Side-chain swaps in a minibinder against a Phytophthora glucanase

The target is glucan 1,3-beta-glucosidase from Phytophthora: MALMNEPVPPVDYNVLQNYYIEAYKQIRATGNNCILLVTPFLSDQDPDHLKGMIGAPQYTNVWNEIHAYFIWGYDGKTEEQVLAAIDQYDQSHLKSAPTNNRLFIGEWCMGGPPDSRGIFQNIDNFRELGRKQLAYYNADTTGGWAFWTWRHSDETTKRTGWSMRYLIRNGYLNLKN

The starting minibinder is: MKYIIVEVDVDADVVEVLEVFDSAEELAEEVNLDPDEVFEALKEDGDYYYMLVALKDDDDDDS

The two are predicted to dock like this:
Amino acid sequence: MALMNEPVPPVDYNVLQNYYIEAYKQIRATGNNCILLVTPFLSDQDPDHLKGMIGAPQYTNVWNEIHAYFIWGYDGKTEEQVLAAIDQYDQSHLKSAPTNNRLFIGEWCMGGPPDSRGIFQNIDNFRELGRKQLAYYNADTTGGWAFWTWRHSDETTKRTGWSMRYLIRNGYLNLKN
Amino acid sequence: MKYIIVEVDVDADVVEVLEVFDSAEELAEEVNLDPDEVFEALKEDGDYYYMLVALKDDDDDDS
Repeated sequence: MALMNEPVPPVDYNVLQNYYIEAYKQIRATGNNCILLVTPFLSDQDPDHLKGMIGAPQYTNVWNEIHAYFIWGYDGKTEEQVLAAIDQYDQSHLKSAPTNNRLFIGEWCMGGPPDSRGIFQNIDNFRELGRKQLAYYNADTTGGWAFWTWRHSDETTKRTGWSMRYLIRNGYLNLKN
Repeated sequence: MKYIIVEVDVDADVVEVLEVFDSAEELAEEVNLDPDEVFEALKEDGDYYYMLVALKDDDDDDS
């Protein structure tokens, strides 16, 4: 269960923290022990910003969620530069994340810069984009991940990075690795 | 790891769990069955999205 489905622009860290702690208390008071997902506010998807906010040992079954997109902020980068940035992301965001809560990648895809319509042109780089993300998320998260999306209507007309079914079917991504 | 296909609404709230697979092999077999039938049956319905969720086993249950 995500404690906040859409980020509300909080005034500061303490306001967001009070939101999460109060929501936790209210949900647990009903006897519900489900997983509670907490996310950094705004578009700041760095789990280090959740350090000390809410979690183990005082708050149980709380997971830290981030969204990982190598699209916005990568305009003007070569495909090789984006691929190298993923290696740095693993170090700076996944391996370095707080360890008191499980880490979960709540959204990722195989899109590329500069926006939601961008896609890598070189097919080997496109395959590497998927392989590298999958390898890091499988190795360096403790909760797992969610791909955005399973399927969509444009799968038959052009190559897409936004449909897991399409990517597997066409050999661009393999979950068995 | 479990693989779960979920339906979400426009606010990203989970509306329904559609399928659960206990392995990547089970999911890959489903994807590789009759592609035209699977593709048409899974076409987008407008106001809903579908996500693939991969959940790791709970290692803290090992005791």

The binder has 63 residues, so higher numbers belong to the target, and lower-numbered target residues are flagged as such. All structures and binding effects here come from computation, not experiment.

The site centres on a target strand running from W145 to W150. The binder's third strand pairs with it through backbone hydrogen bonds from Y50, L52 and A54, while Y3, I5 and V8 on its first strand meet W145, W150 and W148 respectively. The binder's first helix lies against W150, I168, R169, L175 and K176, and its K56 reaches the stretch from N138 to G143. The starting design is the first baseline, and swaps carry forward only when a trial improves on the baseline.

Trial 1 combines Y3S and A41S, for a large predicted loss. Y3 had rested against W145 and L175, loop residue A41 had no stable contact, and the variant cannot be placed reliably. Losing the aromatic ring from that hydrophobic patch is the likelier cause.

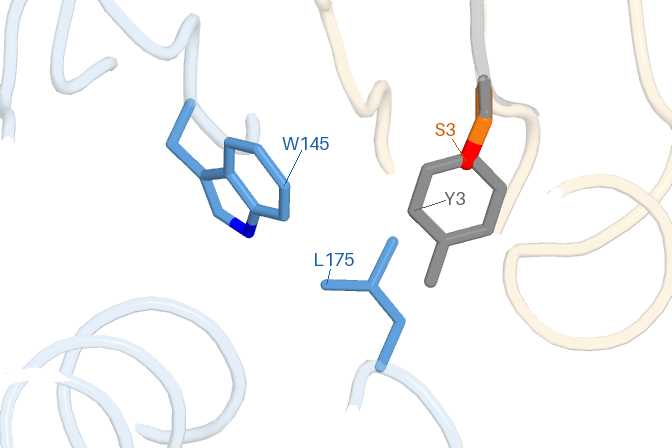
Y3S beside target W145 and L175, with the old side chain gray, the new one orange and target residues blue. Here and below, any dashes link polar atoms that lie close in one sampled model; only those that persist from model to model count as bonds in the text.

Trial 2, L42D with M51Y, leaves predicted binding essentially unchanged. Loop position 42 lets go of R151, and the tyrosine on the third strand keeps W148 but not A146. Either those contacts matter little here, or the swaps offset each other.

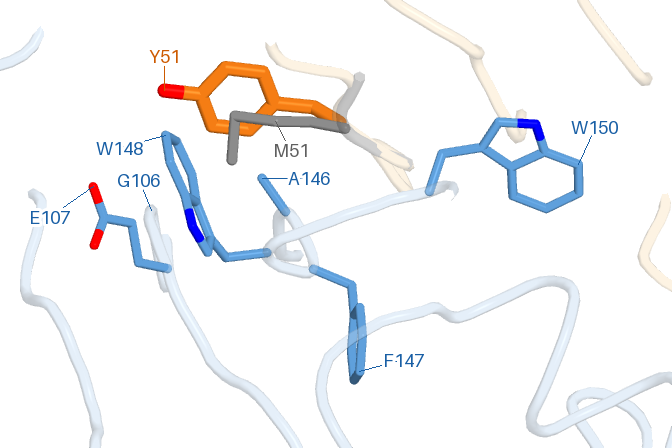
M51Y with target A146, F147, W148 and W150.

Trial 3 pairs V38K with M51V and gives a predicted gain. Loop position 38 gives up a glancing contact with R165. V51 keeps both A146 and W148, and binder A12 now reaches W148 too. Beta-branched valine suits a strand and may steady the pairing, though its effect is not isolated. Both swaps enter the baseline.

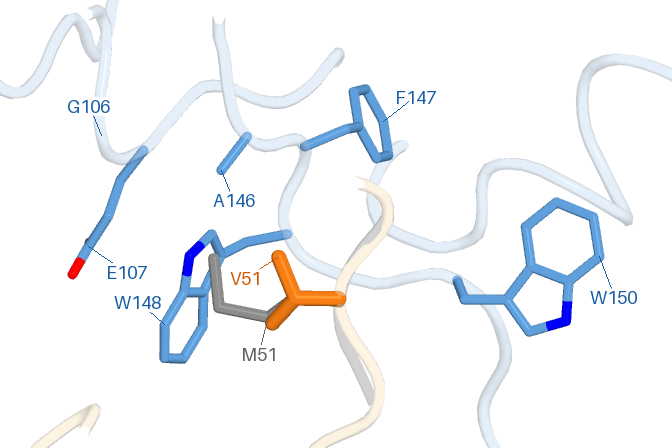
M51V with target A146, F147, W148 and W150.

Trial 4, I5K with P35W, is a much poorer predicted binder. K5 still lies against W150, but binder V8 and A12 lose W148, and the new loop tryptophan only grazes R165. A charge in this hydrophobic spot may unsettle the first strand.

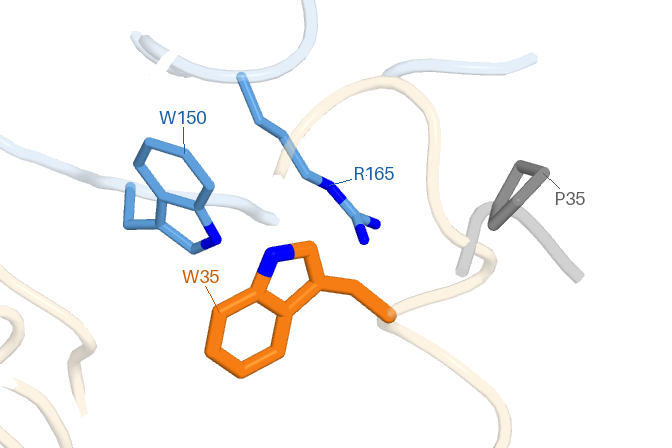
P35W near target W150 and R165, with the old binder laid onto the new pose.

Trial 5 makes V31A, D45N, Y49T and A54L, and is a better predicted binder. On the helix, the smaller A31 trades W150 for R165, keeping I168 and a backbone hydrogen bond to R169. L54 retains the pairing with W145 and offers its ring more hydrophobic surface. Loop residues N45 and T49 make no stable contact, although Y49 had touched W148 and T149. Elsewhere, binder E30 gains W150, and D47 gains T149 and H152. No single swap can take the credit, and all four join the baseline.

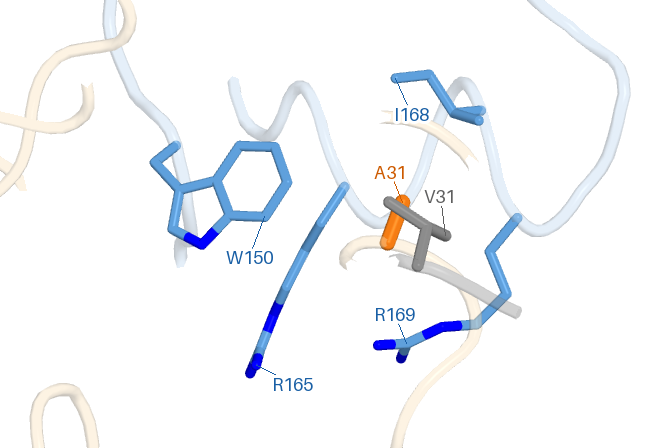
V31A among target W150, R165, I168 and R169.

In trial 6, A24I and K56W bring a large predicted loss. K56 had hydrogen-bonded to the backbone of N138, T141 and G143. Tryptophan lies instead against target I35, W63 and R102, the binder shifts, and Y3 leaves its patch. On the helix, I24 keeps L175 but loses K176. A slender lysine with an amino tip probably suits the target loop's carbonyls far better than a bulky ring does.

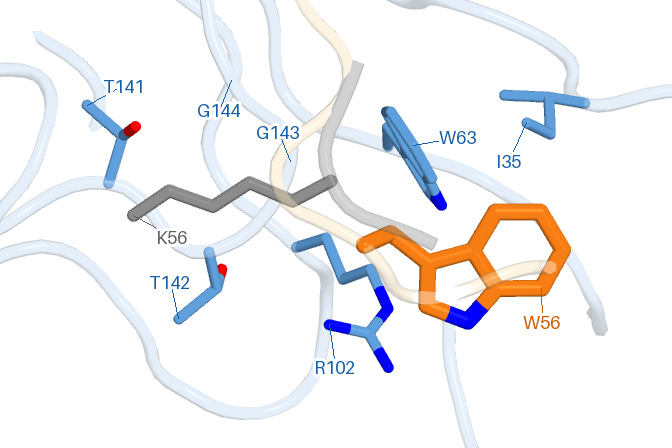
K56W with target I35, W63, R102 and T141 to G144.

Trial 7, A12L with D47H, yields a predicted loss. Leucine keeps position 12 on W148, whereas histidine gives up the hold of D47 on T149, H152 and S153. The short carboxylate seems well suited to accepting hydrogen bonds from the backbone and hydroxyl of S153.

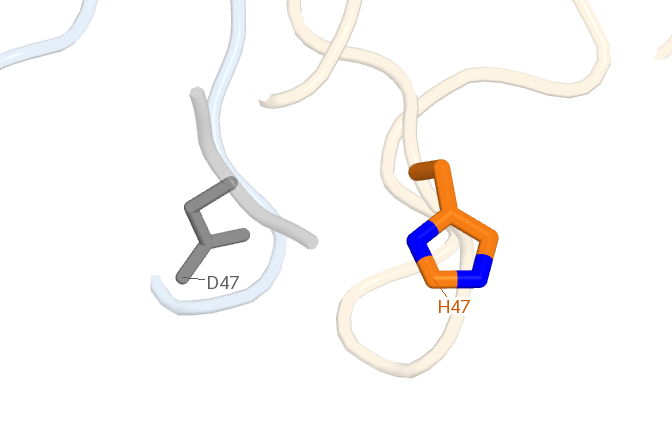
D47H, with the old binder laid onto the new pose.

With Y3D and D58S, trial 8 is a far poorer predicted binder. No dependable pose emerges. The swaps remove both the ring that covered W145 and L175 and the loop carboxylate that formed a salt bridge with R102, and either could matter.

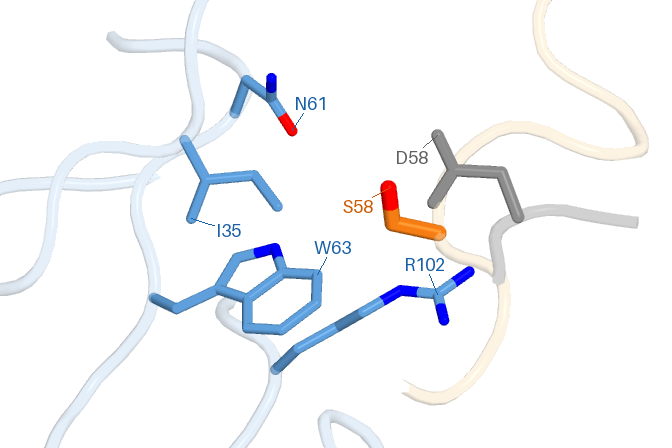
D58S near target I35, N61, W63 and R102.

Trial 9 introduces I5Y, E40D, D47T and K56I, and the predicted loss is large. The old residues touched W150, R151, S153 and the G143 loop respectively. With the new placement uncertain, the damage cannot be apportioned, though isoleucine clearly lacks lysine's hydrogen-bonding tip.

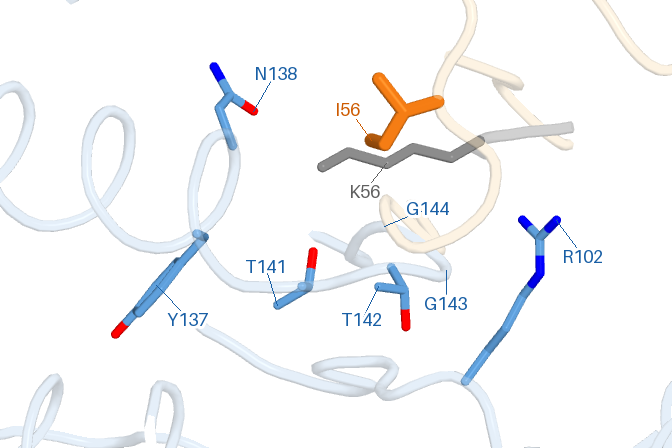
K56I near target R102, N138 and T141 to G144, with the variant laid onto the earlier design's pose.

Trial 10, I5D with K56Q, also gives a large predicted loss. The binder finds no convincing position. Aspartate puts a charge where isoleucine met W150, and glutamine is shorter than lysine and neutral, so both changes plausibly hurt.

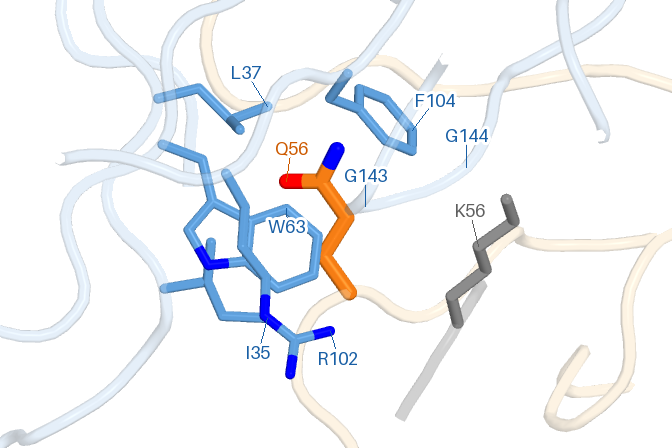
K56Q near target W63, R102, G143 and G144, with the variant laid onto the earlier design's pose.

Trial 11 combines I5L, A31G, D47N and L54V into a much poorer predicted binder. The swaps look conservative, yet the complex is too uncertain to read. Glycine may loosen the helix, asparagine removes the charge beside S153, and the other two reshape the surfaces facing W150 and W145.

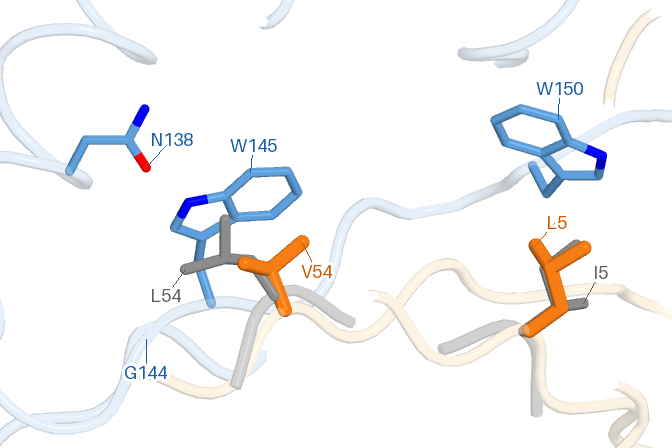
L54V and I5L with target N138, G144, W145 and W150.

Trial 12 makes E7L, E30Y, P35G and V51M, for a predicted loss. Strand position 7 stays off the target, Y30 keeps W150, and G35 drops a faint contact with R165. M51 still meets A146 and W148, but binder A12 loses the W148 contact it gained in trial 3. That fits a preference for valine, although backbone hydrogen bonds also rearrange, with those to T149 and R151 among the losses.

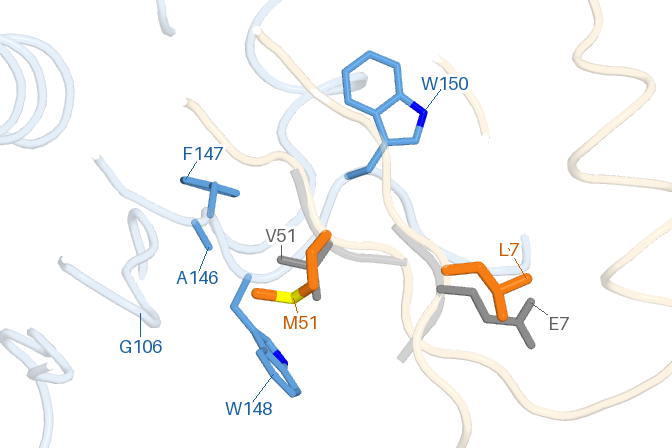
V51M and E7L with target A146, F147, W148 and W150.

In trial 13, E25D, D47G, V51Q and D57T produce a large predicted loss. D25 on the helix adds a salt bridge to K176, and position 57 still just brushes R102. However, G47 abandons T149, H152 and S153, and polar Q51 keeps only W148, which together may outweigh the new bridge.

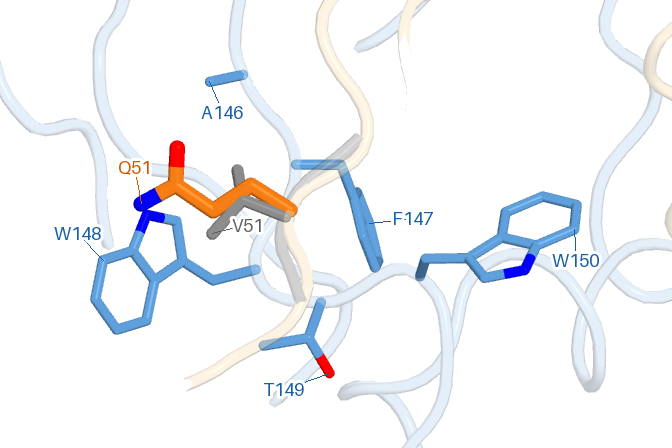
V51Q against target A146 to W150.

Trial 14, K56Y with D58W, is a poorer predicted binder. Neither aromatic residue settles on the target, so the lysine's hydrogen bonds and the R102 salt bridge disappear. The binder shifts and Y3 loses W145, as in trial 6, suggesting that this loop helps set the pose.

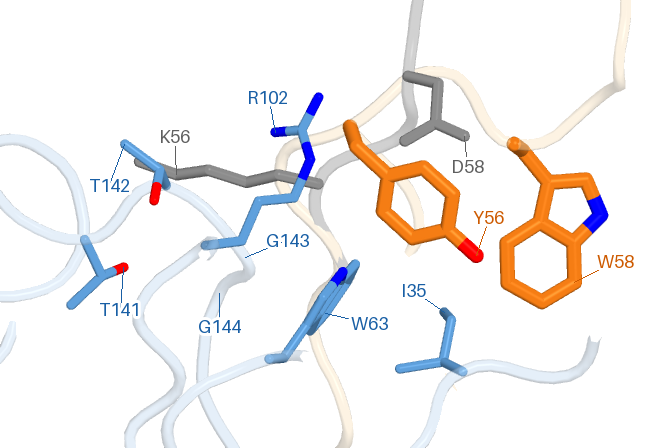
K56Y and D58W with target W63, R102 and T141 to G144.

Trial 15 applies A31V and L54A, reversing half of trial 5, and the result is a predicted loss. V31 returns to W150 at the expense of R165 and I168, while A54 still pairs with W145. Binder E30 loses W150, and D47 loses T149 and H152. So A31 and L54 appear to help as a pair, though their shares are unknown.

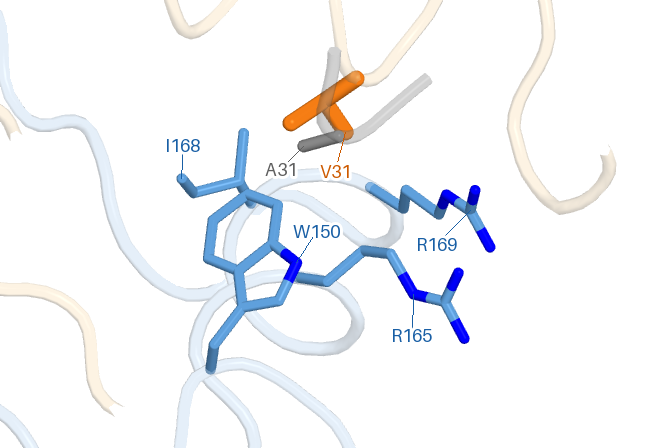
A31V among target W150, R165, I168 and R169.

Trial 16 pairs A31Y with A41V and is a far poorer predicted binder. It has no trustworthy placement. A41 had only skimmed R151, whereas A31 sat against R165 and I168, where a tyrosine probably has too little room.

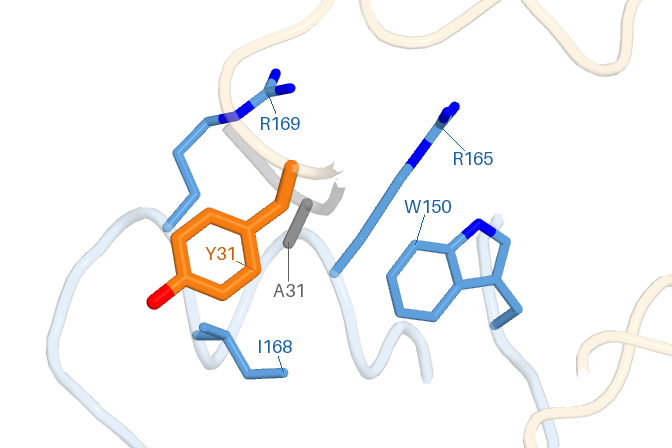
A31Y among target W150, R165, I168 and R169.

Trial 17, E25Y with D47S, gives a predicted loss. Y25 keeps K176, but S47 disengages, and neighbouring Y48 loses W148, T149 and W162, even as T49 picks up T149. Aspartate may therefore position this whole binder loop.

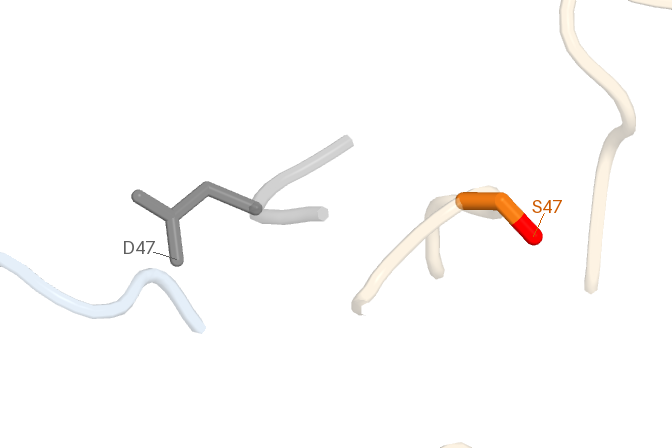
D47S, with the old binder laid onto the new pose.

With V51L and D58Y, trial 18 is a poorer predicted binder. On the third strand, L51 keeps W148 but not A146, and the loop tyrosine forfeits the R102 salt bridge without finding a lasting contact of its own. Binder A12 also loses W148, and Y48 loses T149 and W162. Leucine may fit beside A146 less neatly than the shorter valine, though the missing salt bridge could equally contribute.

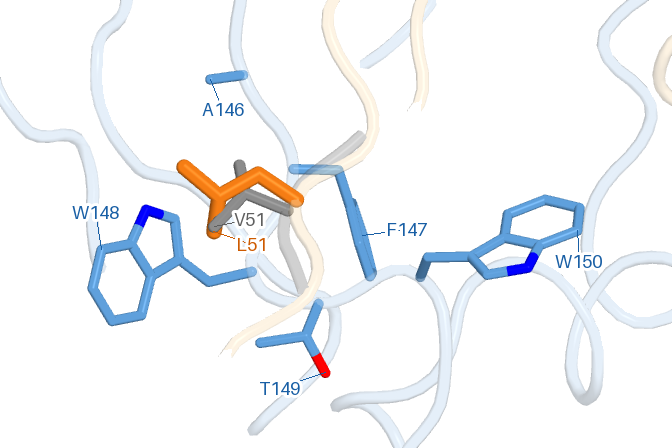
V51L against target A146 to W150.

Trial 19 makes D13N and E30F, for a predicted gain. Loop position 13 stays peripheral, brushing target M4 and N5 instead of target A2. On the helix, F30 meets W150 with an aromatic ring in place of an acidic side chain, while binder A31 gains W150 and D36 forms a salt bridge with R165. Ring packing is a plausible explanation, but it is not isolated, and tyrosine here did not rescue trial 12. Both swaps are kept.

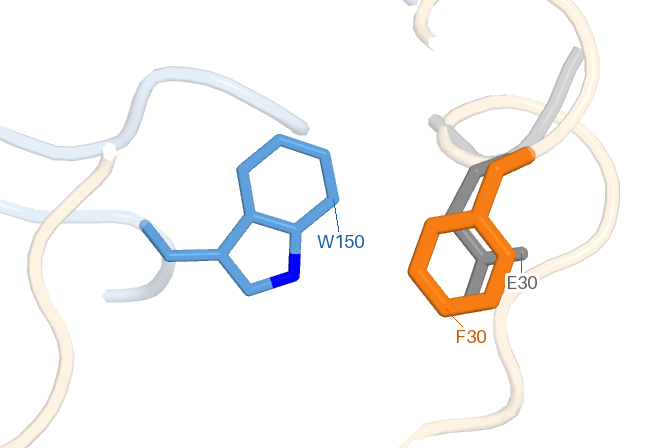
E30F beside target W150.

This is the best design of the run and a far better predicted binder than the start. It has a confidently modelled interface and carries D13N, E30F, V31A, V38K, D45N, Y49T, M51V and A54L: MKYIIVEVDVDANVVEVLEVFDSAEELAEFANLDPDEKFEALKENGDYTYVLVLLKDDDDDDS

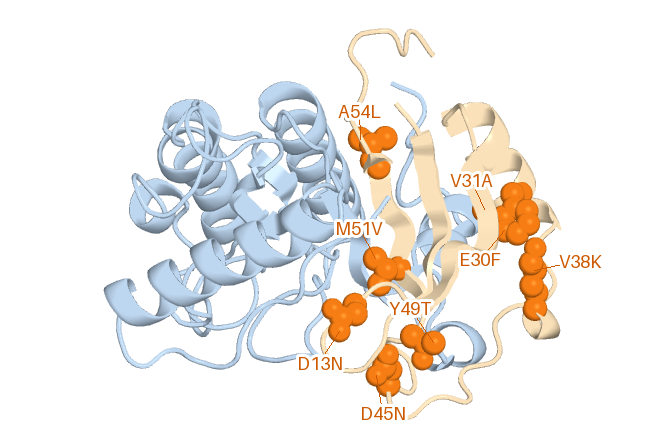
The final complex, with the target pale blue, the binder pale orange and side chains that differ from the start as orange spheres.

The predictions favor a binder that pairs its third strand with target W145 to W150 and covers the tryptophans with hydrophobic side chains: Y3 and L54 on W145, a compact V51 on W148, and I5, L52 and F30 on W150. They favor a small alanine at 31 against R165 and I168. Polar anchors flank this core, with aspartate at 47 for S153 and lysine at 56 for the backbone of N138 and T141.

Because swaps always came in groups, each preference is an inference. The patterns to avoid are charges at 3 or 5, loss of the ring at 3, bulk at 31, side chains longer than valine at 51, and replacement of D47 or K56, which accompanies a predicted loss every time it is tried.